# A nanobody against Bacillus subtilis dihydrofolate reductase

Target, dihydrofolate reductase: MISFIFAMDANRLIGKDNDLPWHLPNDLAYFKKITSGHSIIMGRKTFESIGRPLPNRKNIVVTSAPDSEFQGCTVVSSLKDVLDICSGPEECFVIGGAQLYTDLFPYADRLYMTKIHHEFEGDRHFPEFDESNWKLVSSEQGTKDEKNPYDYEFLMYEKKNSSKAGGF

Starting nanobody, numbered sequentially along the chain: EVQLVESGGGVVQPGGSLRLSCAASGFTFGNRPMYWYRQAAGIERELIASIADESFTFYVDSVKGRFTISRDNSENTMYLQMNSLRAEDTGLYYCAKFLGDGDDDYFFPSRGARVWGQGTLVTVSS

This is the structural model for those sequences.
């Protein structure tokens, strides 16, 4: 089972200049809560930006580079390998980057979306997708406070049809 | 209150060496992942090296074998030893950490903002 987990603003922004224009500690805590005990799937550049395996998760790094080894990670060279590893009922979480979201989106079963109700400036966006193919299953209003100074929601969507994801 | 201060930049000939330092304060330095980025003119900042728990270091291919990242937790300082410098290494060098206070590494780059230093300029020219 393939799940996506990401945070975005009101205009689908997911980053700026290899950074974020927001700081939202409650979203980081949510990410840890949702992904702990599961497999996480990331591109090479995303792993490089973290700098080590995230603890309490199986770290899967997708790269076409030959002879790549990352201590504490499972390294795979194709999207087919990801689909094979994640073919069972257990959730695998795609955590980015943007190209990996784009490439794996046809196979996504669930979306864990943190939606921030603010417009930031930036240069990386989550791919546009047809929301009519997705059913909102849960919504939790985030707590706004001094450390989390935005309105935001934790949303979970499930794909409506089990028809093959290759139909876009 | 978090402060990252880079030093050690300068002008050097191709094939030369420099050692950069990042003095850190305002947080528990400990096992926090620390990062070196560089920014050449007209290019967005790129990650070049990272260090977490003493045992975990990472380098991008363009610097692997030439640069060595290290840290001294007793001095709250991270280092970048740069050898065999090339013209392509010219740029502004930043140290960085994730903004959050956690002792574990549950922060993910696309979900956690960074704290940046002011940068130190490295110029490689003949």
């Amino acid at each position: 089972m393939i799940s996506f987990i990401f945070a975005m603003d009101a205009n689908r922004l997911i980053g700026k200049d290899n950074d974020l224009p927001w700081h939202l500690p409650n979203d980081l805590a949510y990410f840890k809560k949702i992904t702990s005990g599961h497999s996480i799937i990331m591109g090479r550049k995303t792993f490089e930006s973290i700098g080590r395996p995230l603890p309490n998760r199986k770290n899967i790094v997708v790269t076409s580079a030959p002879d790549s080894e990352f201590q504490g990670c499972t390294v795979v060279s194709s999207l087919k390998d990801v689909l094979d590893i994640c073919s069972g009922p257990e959730e695998c979480f795609v955590i980015g980057g943007a190209q990996l979201y784009t490439d794996l989106f046809p196979y996504a079963d669930r979306l864990y979306m943190t939606k921030i109700h603010h417009e930031f400036e930036g240069d990386r966006h989550f791919p546009e997708f047809d929301e009519s193919n997705w059913k909102l299953v849960s919504s939790e209003q985030g707590t706004k406070d001094e450390k989390n100074p935005y309105d935001y929601e934790f949303l979970m969507y499930e794909k409506k049809n089990s028809s093959k994801a290759g139909g876009f | 209150e978090v402060q990252l201060v880079e030093s050690g930049g300068g002008v050097v000939q191709p094939g030369g060496s420099l050692r950069l330092s990042c003095a850190a304060s305002g947080f528990t330095f400990g096992n926090r992942p620390m990062y070196w980025y560089r920014q050449a003119a007209g290019i967005e900042r790129e990650l070049i090296a990272s260090i977490a728990d003493e045992s975990f270091t990472f380098y991008v291919d363009s610097v692997k074998g030439r640069f060595t990242i290290s840290r001294d937790n007793s001095e709250n300082t991270m280092y970048l030893q740069m050898n065999s410098l090339r013209a392509e290494d010219t740029g502004l060098y930043y140290c960085a950490k994730f903004l959050g206070d956690g002792d574990d590494d549950y922060f993910f780059p696309s979900r956690g903002a960074r704290v940046w230093g002011q940068g130190t300029l490295v110029t490689v020219s003949s």

All structures and binding effects here are computed, not measured, with each outcome reflecting how favorable a predicted interface looks.

## CDR3 and CDR2 around target R52 and P55

The first variant is D105Y/G112V, both in CDR3. Binder D105 forms a salt bridge with target R52, while G112 only grazes target D19, L20 and L28. Predicted binding is about the same, so the starting nanobody remains the working design. Y105 lies against target K32, P55, N56 and R57 and hydrogen-bonds to target S36 and N56, and V112 meets target L28. Lost salt bridges to target R52 and R44 may offset these gains.

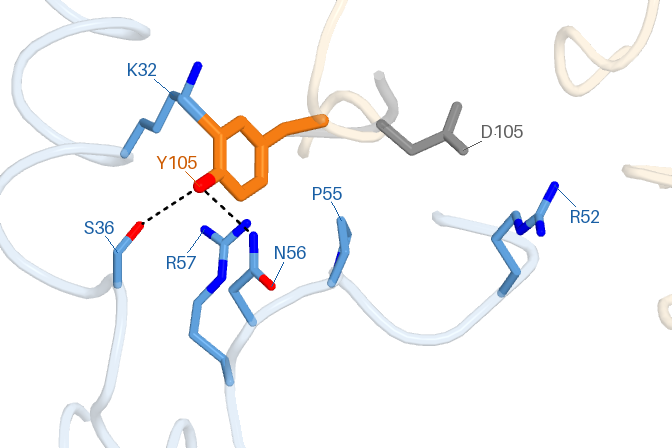
D105Y near target K32, S36, R52, P55, N56 and R57, with the old side chain gray, the new one orange and target residues blue. Dashes in these pictures mark polar contacts in a single prediction; the discussion ignores those that don't recur across predictions.

F56L/D105Y pairs the same tyrosine with a replacement in CDR2, where F56 rests against target R52, P53 and Q71. This variant is expected to bind about as well as the working design and is set aside. The smaller L56 hardly reaches target R52, but Y105 now contacts target R52 and P55, perhaps compensating.

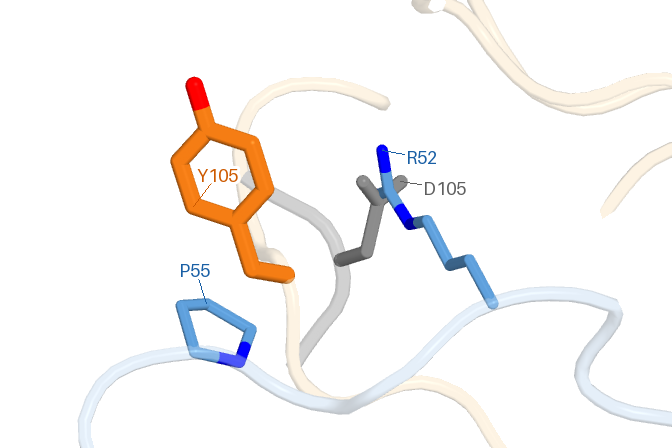
D105Y beside target R52 and P55.

Y106A/R111M alters two CDR3 residues. Y106 touches target P55, while R111 lies against target F6 and F31, pairs with target D27, and hydrogen-bonds to target T114 and the F6 backbone. The variant is predicted to bind more weakly and has no reliable bound structure. Methionine cannot reproduce arginine's charge or side-chain hydrogen bonds, a plausible cause, although Y106A may contribute.

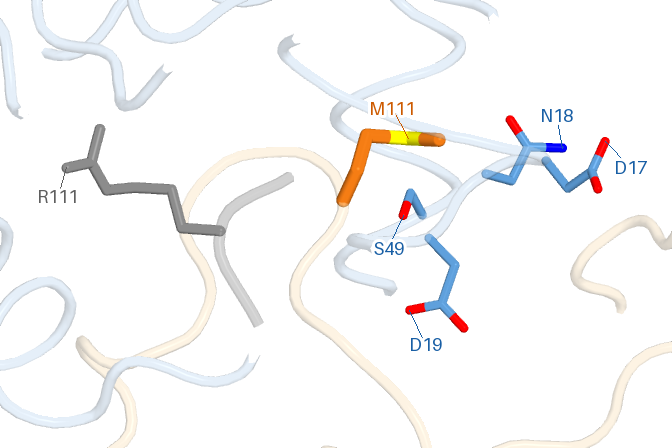
R111M with target D17, N18, D19 and S49, the old binder overlaid on the new pose.

In D53Y/P109M, the replaced CDR2 aspartate pairs with target R52, and the CDR3 proline sits against target S49 and I50. A weaker binder is expected, and its placement is uncertain. Losing either the charge pair or proline's restraint on the loop could be responsible.

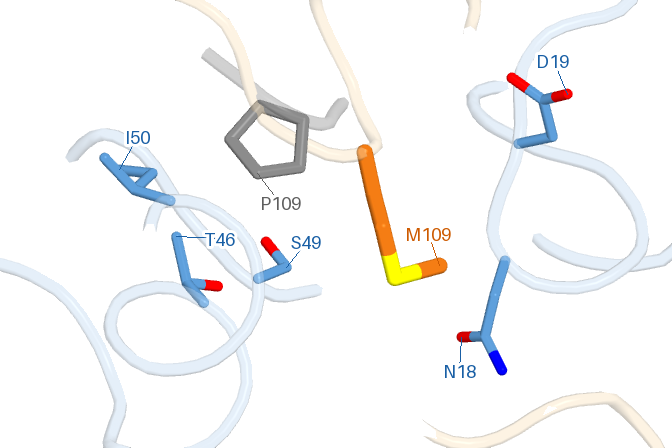
P109M near target N18, D19, T46, S49 and I50.

Y106D changes only the CDR3 tyrosine that leans on target P55. It is predicted to bind more tightly and becomes the working design. D106 contacts target K32, although binder R111 loses its hydrogen bond to target T114. A carboxylate probably suits this basic patch, which includes target K32 and R57, better than an aromatic ring does.

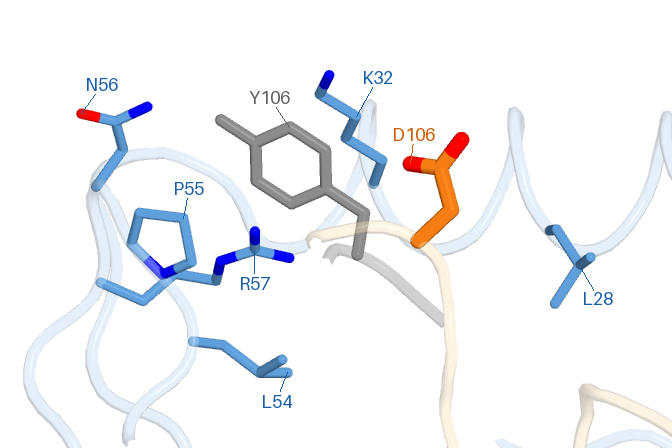
Y106D among target L28, K32, L54, P55, N56 and R57.

D105V replaces an aspartate that now only brushes target R52. Expected binding is essentially unchanged, and the replacement is not kept. V105 has no persistent target contact, and binder D106 loses contact with target K32. The charge at 105 seems dispensable in this background.

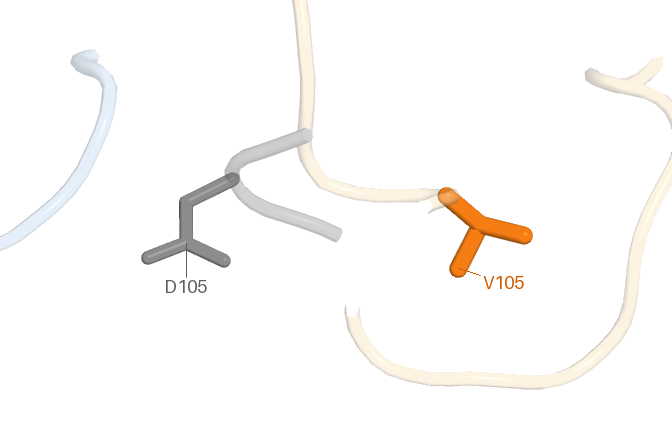
D105V, with the old binder overlaid on the new pose and no target residue close enough to draw.

## Binder position 58 and the length of CDR3

Next comes F58R/S110A. In CDR2, F58 contacts target E48 and F70, while S110 in CDR3 lightly touches target I14, L20 and I95. Predicted binding stays level, so the working design stands. R58 lies along target F47, G51 and F70 and hydrogen-bonds to the target E69 backbone, while A110 makes only marginal contact. Losses elsewhere, including binder D61's salt bridge to target R44, may cancel any benefit.

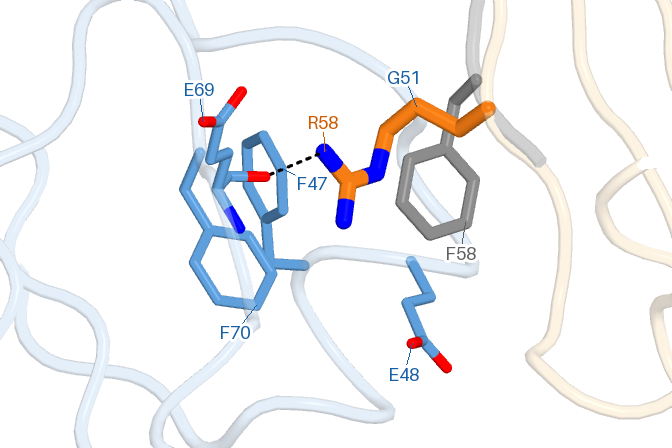
F58R with target F47, E48, G51, E69 and F70.

D103W/F108N replaces a CDR3 aspartate with no regular partner and a phenylalanine nestled against target I50 and I95. This variant is expected to be a weaker binder, with no dependable model of its contacts. Polar asparagine may be a poor match for two isoleucines, but the bulky tryptophan could also disturb the loop.

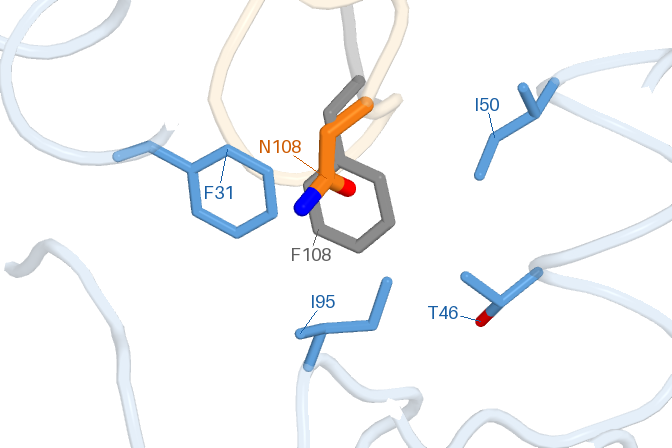
F108N near target F31, T46, I50 and I95.

D106Y/A113G restores tyrosine where D106 meets target K32 and trims A113, which skims target D19, L20, W22 and H23. Binding is predicted to be much weaker, and the complex cannot be modelled with confidence. Undoing Y106D probably accounts for part of the drop, and a flexible glycine may add to it by loosening CDR3.

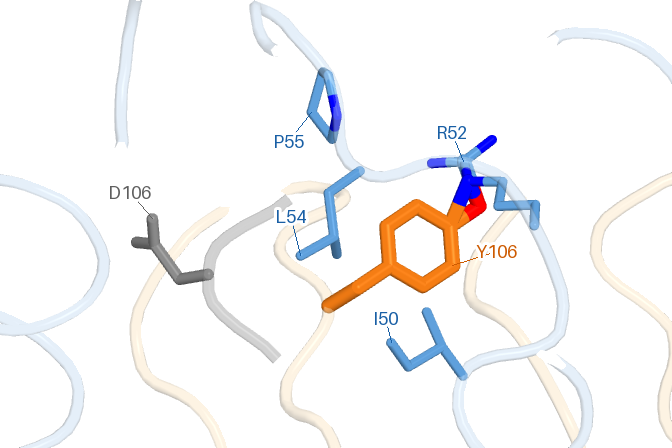
D106Y with target I50, R52, L54 and P55, the old binder overlaid on the new pose.

G100L/D105E lengthens two CDR3 residues that only just reach the target, G100 at target H23 and D105 at target R52. The variant is predicted to bind more weakly. Yet L100 contacts target H23, P25 and L28, and E105 forms a salt bridge with target R52. Binder D61 does lose its pairing with target R44, but the contacts do not clearly explain the result.

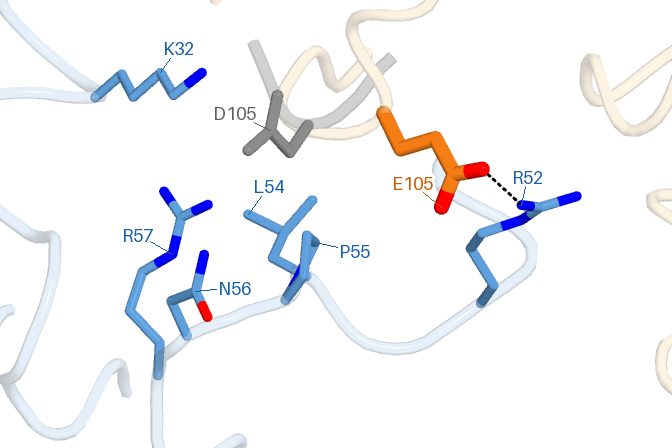
D105E among target K32, R52, L54, P55, N56 and R57.

L99S/D105Q removes the CDR3 leucine resting on target H23 and neutralizes the aspartate near target R52. The prediction is for a weaker binder, of uncertain orientation. Since valine shows that the charge at 105 can be spared, lost leucine packing is a reasonable suspect, though glutamine is not cleared.

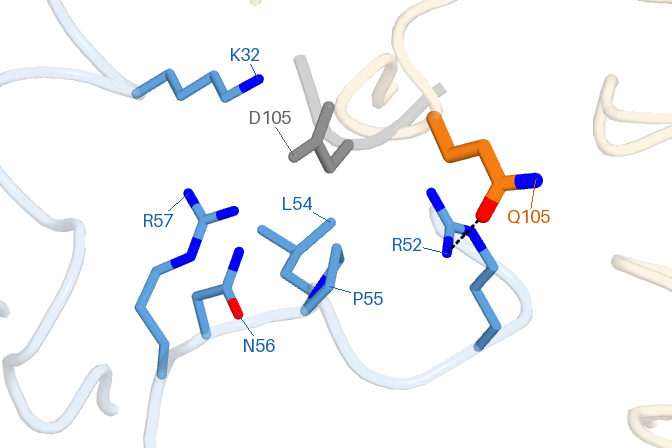
D105Q among target K32, R52, L54, P55, N56 and R57.

G102Y/A113G adds a ring at a CDR3 position with no lasting target contact and again removes the methyl group near target L20 and W22. A much weaker binder is expected, and no trustworthy pose emerges. Both variants containing A113G fall steeply, which suggests that alanine helps shape the loop, although each carries another replacement.

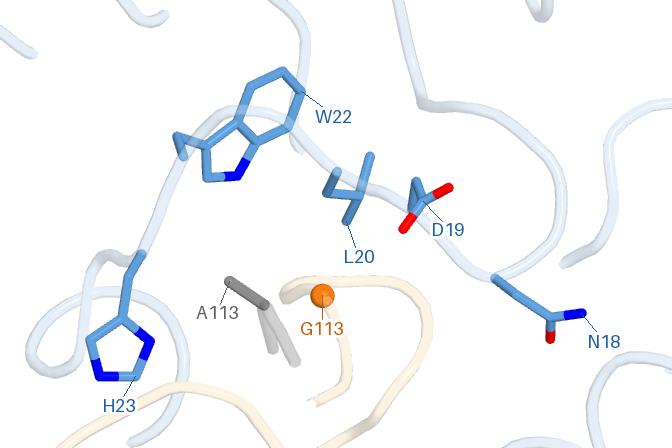
A113G beside target N18, D19, L20, W22 and H23.

F58N/D105V replaces the CDR2 ring lying against target E48 and F70, along with the aspartate close to target R52. This variant is expected to be a stronger binder, and both replacements join Y106D in the working design. N58 only grazes target F47, E48 and G51, V105 has no steady partner, and binder R111 gains contact with target A7. Because D105V alone changes little, F58N probably drives the gain, alone or together with valine. A small polar residue may fit better here, but the contacts offer no clear reason.

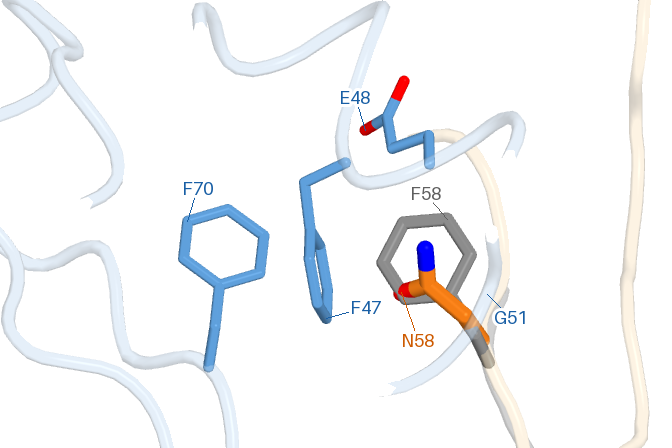
F58N with target F47, E48, G51 and F70.

## CDR3 at target H23 and the pocket around target F31

L99P changes only the leucine that contacts target H23. It is predicted to bind far more weakly, and its bound arrangement is unresolved. Proline shortens the side chain's reach, removes a backbone NH and restricts the loop's shape. Together with the L99S variant, this suggests that leucine supports both packing and CDR3 conformation.

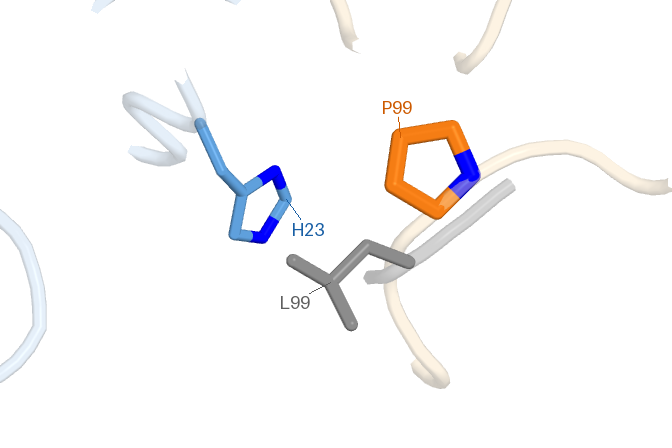
L99P beside target H23.

P109T/S110V alters neighbors in CDR3: P109 contacts target S49, and S110 sits at the fringe of target L20 and I95. The variant is predicted to bind more tightly and becomes the working design. T109 meets target F31 and L54, and V110 fits among target F31, T46, I50 and I95, while binder F108 gives up target F31 and I95. The two branched side chains probably fill this largely nonpolar pocket better, though their contributions cannot be separated.

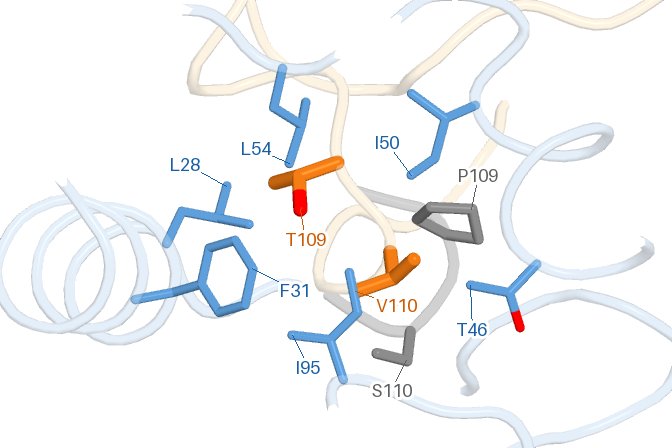
P109T/S110V with target L28, F31, T46, I50, L54 and I95, the old binder overlaid on the new pose.

S50M/T109D replaces a CDR2 serine in slight contact with target G51 and the threonine against target F31 and L54. The result is expected to be a much weaker binder. M50 contacts target G51, and D109 still faces target F31 and L54. Burying a carboxylate against nonpolar groups is probably costly. Methionine may also shift the interface, since binder Y35 and A52 lose their packing with target I50 and R52, respectively.

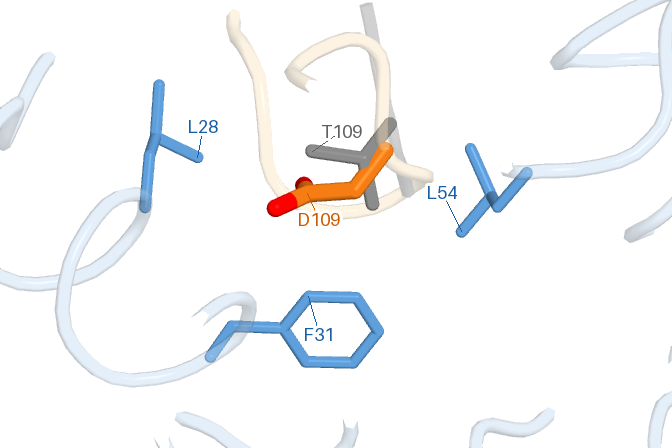
T109D near target L28, F31 and L54.

## The whole interface

The best design overall carries F58N/D105V/Y106D/P109T/S110V. It is predicted to bind far more tightly than the starting nanobody, with moderate confidence in the modelled interface.

Final nanobody: EVQLVESGGGVVQPGGSLRLSCAASGFTFGNRPMYWYRQAAGIERELIASIADESFTNYVDSVKGRFTISRDNSENTMYLQMNSLRAEDTGLYYCAKFLGDGDDVDFFTVRGARVWGQGTLVTVSS

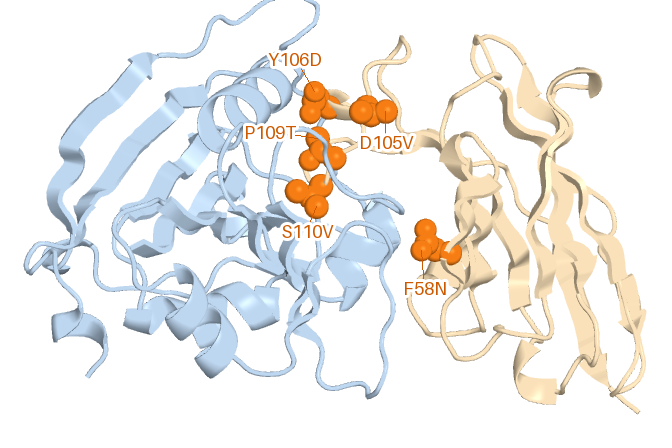
The final complex, with the target pale blue, the binder pale orange and side chains that differ from the start as orange spheres.

The predictions favor a CDR3 that matches the target's pocket and its charged rim. In the pocket, they favor uncharged, branched T109 and V110 against target F31 and its neighbors, with R111 reaching target D27. At the rim, they favor acidic residues: in the final model, D104 pairs with target K32, and D106 with target K32 and R57. Nonpolar L99 and F107 cover target H23 and L28.

Outside CDR3, the favored design has a small polar N58, which in the final model hydrogen-bonds to the target G51 backbone. It retains aromatic Y35 at target S49 and I50, F56 at target R52, and W116 at target D19. Framework residues E44, R45 and D61 pair with target R124, D17 and R44, respectively, although no variant replaces them.

The predictions argue against proline at binder position 99. Less directly, from paired replacements, they disfavor a negative charge at 109, glycine at 113, asparagine at 108 and loss of R111. Added contacts alone, as with tyrosine at 105 or arginine at 58, do not ensure tighter predicted binding.